Scientist: The target is a plasmid stabilization protein from Alphaproteobacteria: MTTPLPVIITPNAADDLTASWTYLRDRNPRAADEWLAGIRDTILDLGTMPEAHPIAPESREFDLAVRRALYGKATRWRIYFAVIDGAVRVLHVRHGRRSDWQP

The starting nanobody, numbered sequentially along its chain, is: EVQLVESGGGVVQPGGSLRLSCAASGFTFSDYVMYWYRQAAGIERELIASILLGGLAFYVDSVKGRFTISRDNSENTMYLQMNSLRAEDTGLYYCAAQFGELLLGNSTEYLDYWGQGTLVTVSS

This is the structural model for those sequences.
Amino acid sequence: MTTPLPVIITPNAADDLTASWTYLRDRNPRAADEWLAGIRDTILDLGTMPEAHPIAPESREFDLAVRRALYGKATRWRIYFAVIDGAVRVLHVRHGRRSDWQP
Amino acid sequence: EVQLVESGGGVVQPGGSLRLSCAASGFTFSDYVMYWYRQAAGIERELIASILLGGLAFYVDSVKGRFTISRDNSENTMYLQMNSLRAEDTGLYYCAAQFGELLLGNSTEYLDYWGQGTLVTVSS
């Protein structure tokens, strides 16, 4: 039996979530709430077998193994995280670059 | 000295409402993510809601749509409005605080501060 690791959202990632949710809410409040519920569940699941997720190409910019998980339509949302001190720490949540938002 | 003091618990009928308060002192309230946990007899504490510095809130499925977490940074107080209460909502309700970071799930070892709890009893 494997106990999931704690999942911690860092201040930068919390800001990312707030900004993204606010942007989506201003356009479609119901879709924003669905997005928030889905991404929360995806993030929480990172505590189970976090190292099954691939190391992000951007990991070369850091002194640690930054991993990436995908969420959402066409997997446009990227969740960057690392295992630090026995916890999954979500570092950033990013939308696909230069793409216009589309449902 | 850091203190978190819950209040507003009591006995209520199923379908009723309660509003819990968590008054905070001894730290910069606006820099902390705030949490409500509850503990029923014989069960581990469970996270029920959390609220970020900017007011974005998360809920577990069992309370979503019935409970509303909010905060007033000018009053150093967090609230939990509980509507449509059910027998399974009975338990000791704790507030907790964490500097800057949001903890997801039920893990409690990363939370900086805890209150003593306020009892909510939902009985017919």

Colleague: All structures and binding outcomes here are computed rather than measured.

Scientist: With that nanobody as the template, what happens with L56→K in CDR2 and Y110→Q in CDR3?

Colleague: Computed binding goes down sharply. In the template, L56 rests against the target's L17, T18, W21 and L36, and Y110 against its P6 and I8. The mutant cannot be placed reliably. Polar replacements probably suit these largely hydrophobic patches poorly, but their effects cannot be separated.

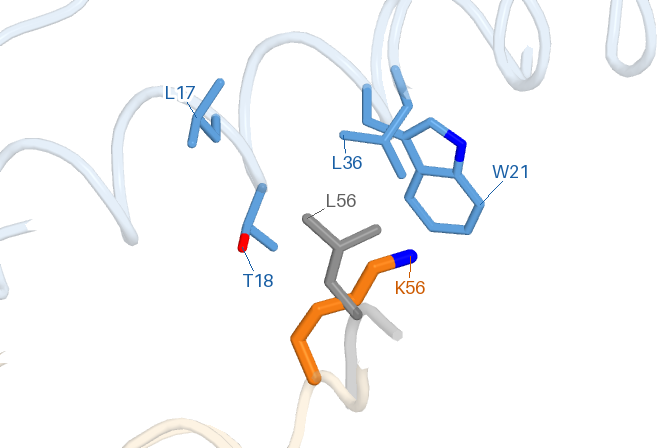
L56→K is shown with the old side chain gray, the new one orange, and target L17, T18, W21 and L36 blue. Throughout, dashed lines are the polar contacts of just the one model drawn; only those that persist from model to model count as bonds in the text.

Scientist: What about L102→I in CDR3?

Colleague: It is predicted to be very damaging. L102 touches target I9, and their backbones share a hydrogen bond, whereas the mutant has no dependable pose. Isoleucine branches closer to the backbone, which might hinder pairing with that target strand.

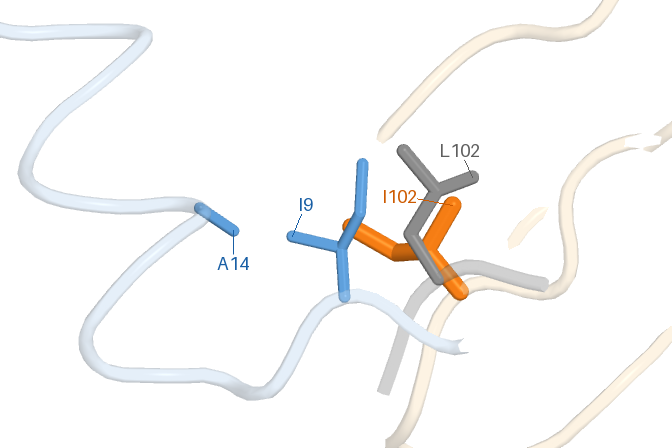
L102→I is shown beside target I9 and A14.

Scientist: And the same exchange in CDR2, L56→I?

Colleague: The modelled interface deteriorates. Isoleucine still meets L17, T18, W21 and L36 on the target's helices, so the contacts don't explain it. Leucine's shape may simply fit better.

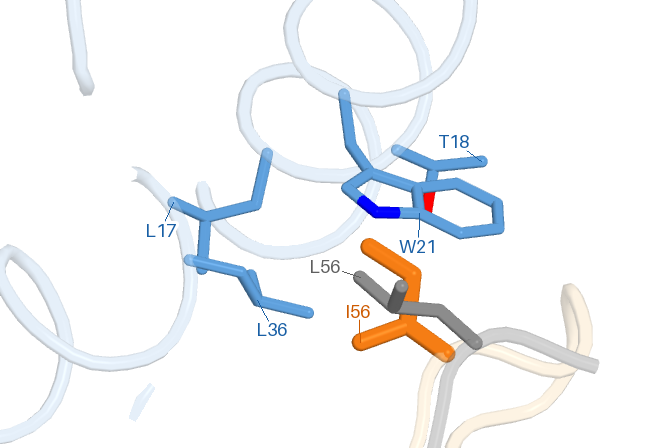
L56→I appears among target L17, T18, W21 and L36.

Scientist: How does L52→D, also in CDR2, fare?

Colleague: Computed binding goes down. Leucine sits against A14 on a target helix, while aspartate only grazes it. Alanine's methyl group is probably a poor partner for a short, charged side chain.

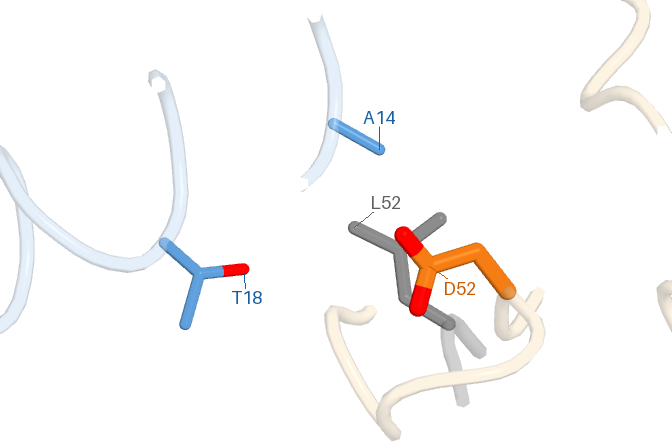
L52→D is drawn with target A14 and T18.

Scientist: What does F58→T do in that loop?

Colleague: The modelled interface deteriorates severely. Phenylalanine spans target L36 and R40, but threonine reaches only R40. Losing the ring's broad hydrophobic surface is a likely cause.

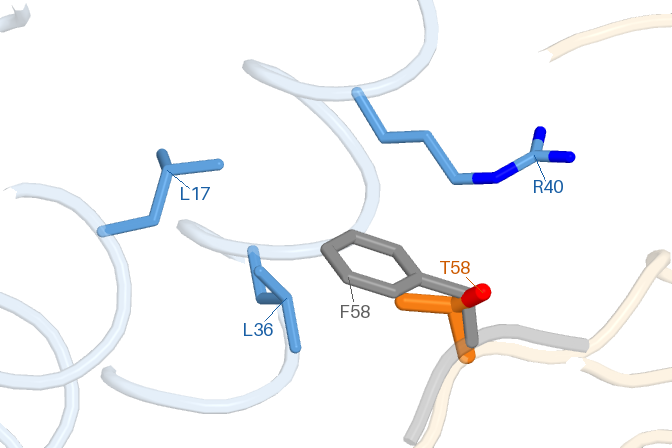
F58→T is shown with target L17, L36 and R40.

Scientist: Back in CDR3, what about Y110→V?

Colleague: That substitution is predicted to be damaging. Tyrosine lies against target P6 and I8, whereas valine makes no lasting contact, presumably because it is too short.

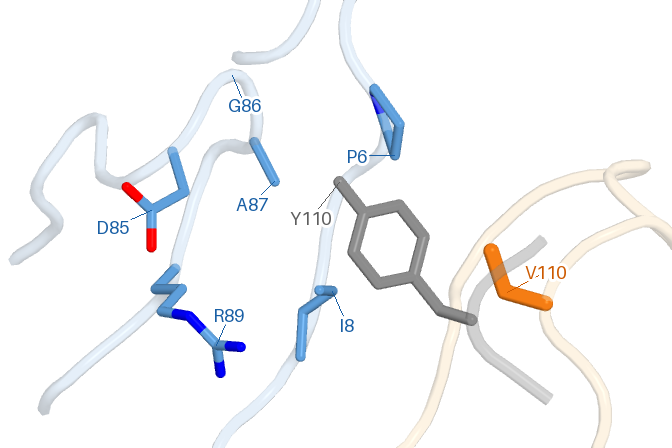
Y110→V is drawn with target residues including P6, I8 and A87.

Scientist: And Y110→W?

Colleague: It is predicted to be tolerated, with no clear gain, so the template keeps tyrosine. Tryptophan retains target P6 and I8 and adds A87. Covering P6 and I8 with a ring seems to matter more than reaching further.

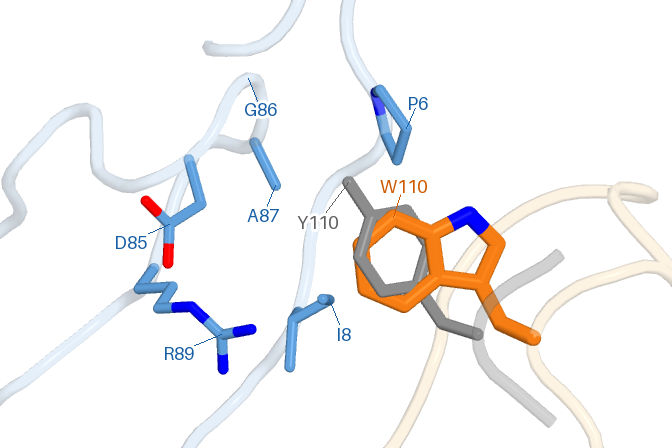
Y110→W appears with target residues including P6, I8 and A87.

Scientist: What about reversing the neighbouring charge with E109→K?

Colleague: Computed binding is essentially unchanged, and the template stays. Neither side chain makes steady contact with the target, which probably explains the indifference.

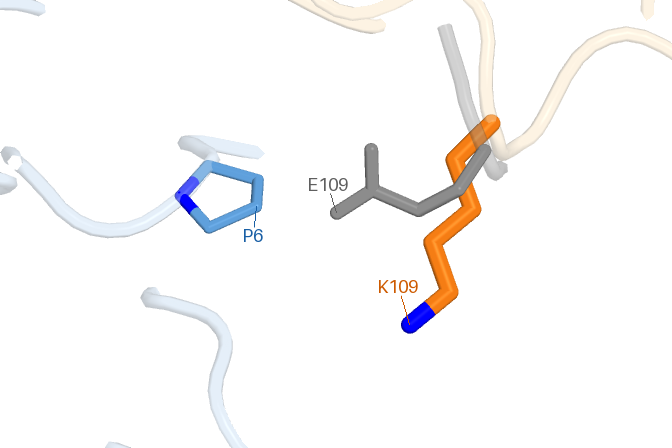
E109→K is shown with target P6.

Scientist: The next mutant combines L104→F and Y110→F in CDR3. How does it compare?

Colleague: The modelled interface deteriorates. F104 keeps leucine's backbone hydrogen bond to target V7 and its contacts with V7, I9, R40, I43 and L44. F110 still covers target P6 and I8. The contacts offer no explanation; crowding at 104 or the missing hydroxyl at 110 could be responsible.

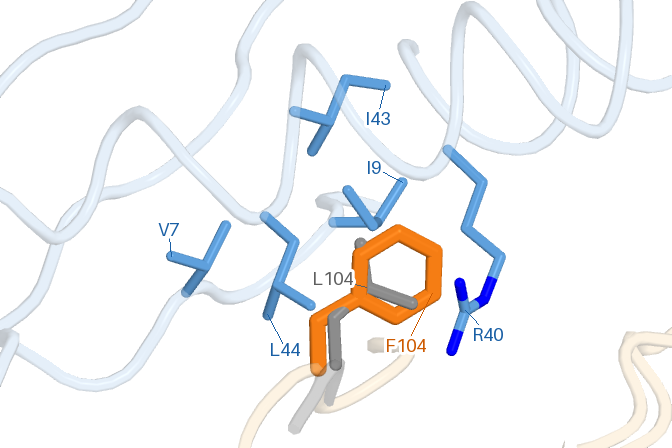
L104→F is drawn among target V7, I9, R40, I43 and L44.

Scientist: And F58→Y with Y59→A in CDR2?

Colleague: Computed binding goes down steeply, and no reliable pose emerges. In the template, F58 lies against target L36 and R40, while Y59 just brushes R40. The added hydroxyl may be hard to bury, or removing Y59's ring may unsettle the loop.

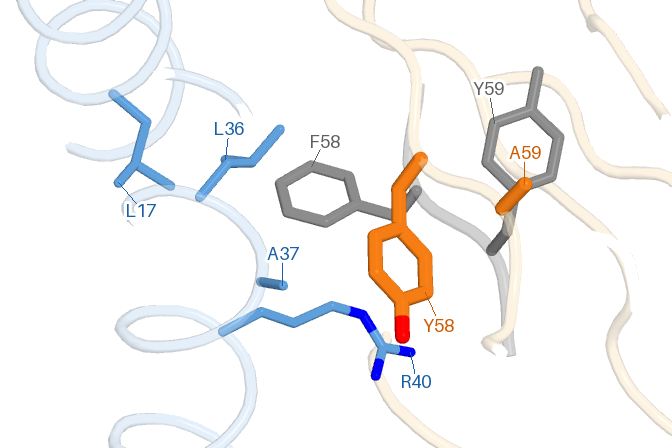
F58→Y and Y59→A appear with target L17, L36, A37 and R40.

Scientist: What comes of G100→N in CDR3?

Colleague: Computed binding goes up, and this mutant becomes the template. Glycine hardly reaches P11 on a target helix, whereas asparagine settles against it, plausibly filling an empty space.

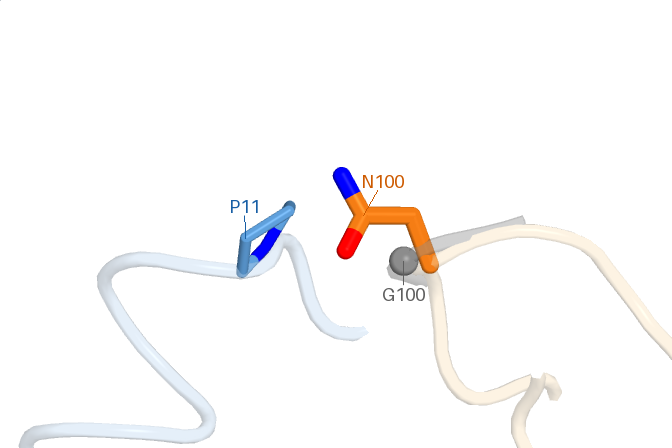
G100→N is shown beside target P11.

Scientist: What about G54→K in CDR2 together with L103→V in CDR3?

Colleague: The pair is predicted to be advantageous, and both join N100 in the template. G54 has no stable contact, while lysine grazes target D15, perhaps adding some charge attraction. L103 skims target P6, V7 and I8, and valine skims only the latter two. Such faint contacts explain little, and neither substitution can be credited alone.

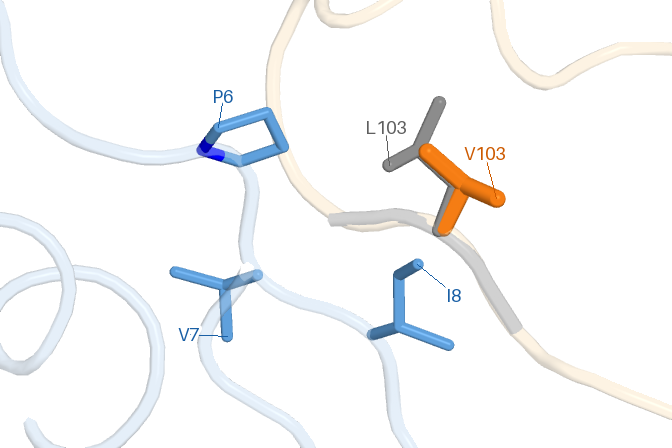
L103→V is drawn with target P6, V7 and I8.

Scientist: How does this template respond to F58→W?

Colleague: Computed binding goes down, so phenylalanine stays. Tryptophan keeps target L36 and R40 and also reaches I9 and L17. More contact need not mean a better fit, and with threonine also faring poorly, this site seems to prefer phenylalanine's size.

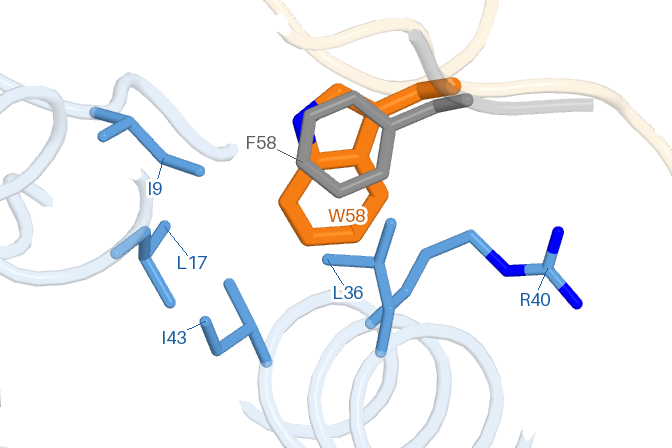
F58→W appears among target I9, L17, L36, R40 and I43.

Scientist: And G105→S in CDR3?

Colleague: The modelled interface improves, and serine enters the template. Glycine only brushes target L44. Serine lies against target P6 and V7, hydrogen bonding to V7's backbone through both its own backbone and its hydroxyl. This probably extends the pairing along the target strand. The gain comes even though the binder's framework D61 now sits near the similarly charged target D41.

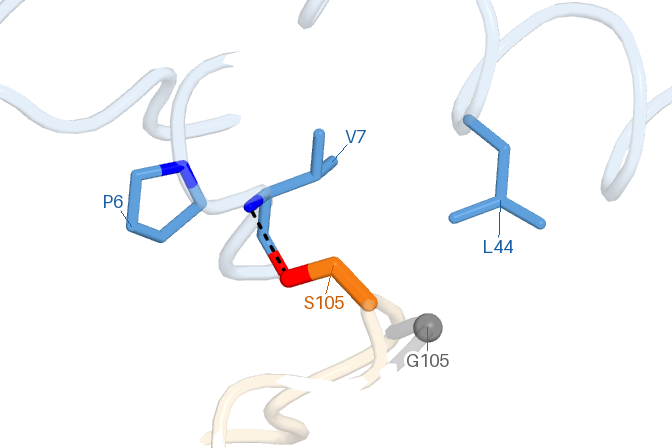
G105→S is shown with target P6, V7 and L44.

Scientist: What do A57→L and Y59→W do together in CDR2?

Colleague: They are predicted to be highly damaging. Locally little changes: position 57 still grazes target L36, and the backbone at 59 still hydrogen bonds to target R40. Elsewhere, binder D61 gains a salt bridge with R40, but binder L56, E101 and L104 lose contact with target T18, P11 and R40, respectively. The bulkier pair may shift how the nanobody sits.

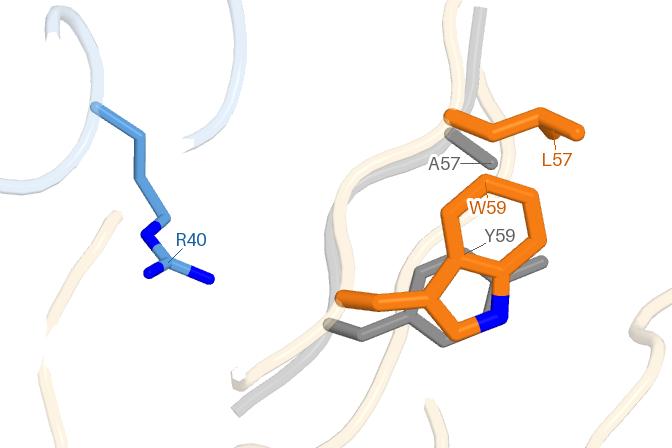
A57→L and Y59→W are drawn with target R40.

Scientist: What does L102→I do on the current template?

Colleague: Computed binding goes down, so leucine stays. This time there is an interpretable pose: isoleucine keeps the backbone bond and contact with target I9 and adds A14, but binder L56 loses target T18. Its branching may again disturb the fit.

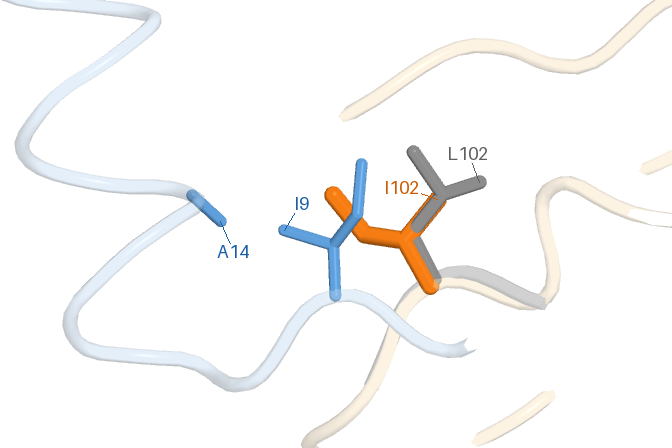
L102→I appears beside target I9 and A14.

Scientist: Which design comes out best overall?

Colleague: The one carrying G54→K, G100→N, L103→V and G105→S. Its interface is confidently modelled, and its computed binding is far above the starting nanobody's. Its sequence is: EVQLVESGGGVVQPGGSLRLSCAASGFTFSDYVMYWYRQAAGIERELIASILLKGLAFYVDSVKGRFTISRDNSENTMYLQMNSLRAEDTGLYYCAAQFNELVLSNSTEYLDYWGQGTLVTVSS

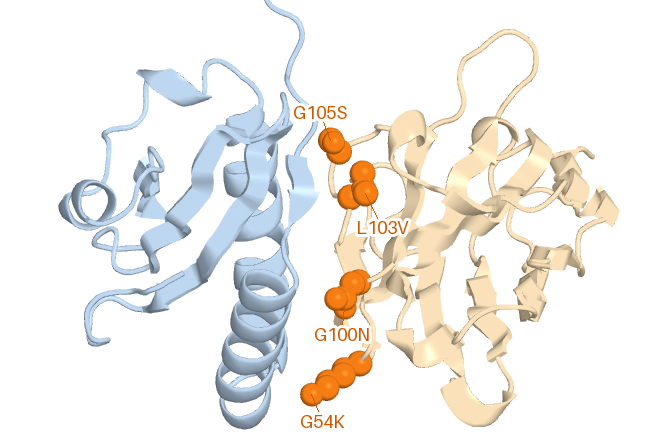
The whole final complex shows the target in pale blue and the binder in pale orange, with side chains that differ from the start as orange spheres.

Scientist: So what does this target want from a binder?

Colleague: The predictions favor a CDR3 that pairs with the target's strand, with backbone bonds from L102 to target I9 and from L104 and S105 to target V7. L104 also occupies the largely hydrophobic patch around target I9, I43 and L44. Nearby, they favor asparagine over glycine at 100, serine over glycine at 105, and tyrosine or tryptophan at 110. Binder E101 forms a salt bridge with target R89, though no mutant tests it, and the binder's K54 and V103 are supported only as a pair.

Against the target's helices, they favor hydrophobic CDR2 side chains of a particular shape: leucine at 52 and 56, and phenylalanine at 58. They argue against aspartate at 52, isoleucine at 56 or 102, threonine or tryptophan at 58, a short side chain at 110, and enlarging 57 and 59 together.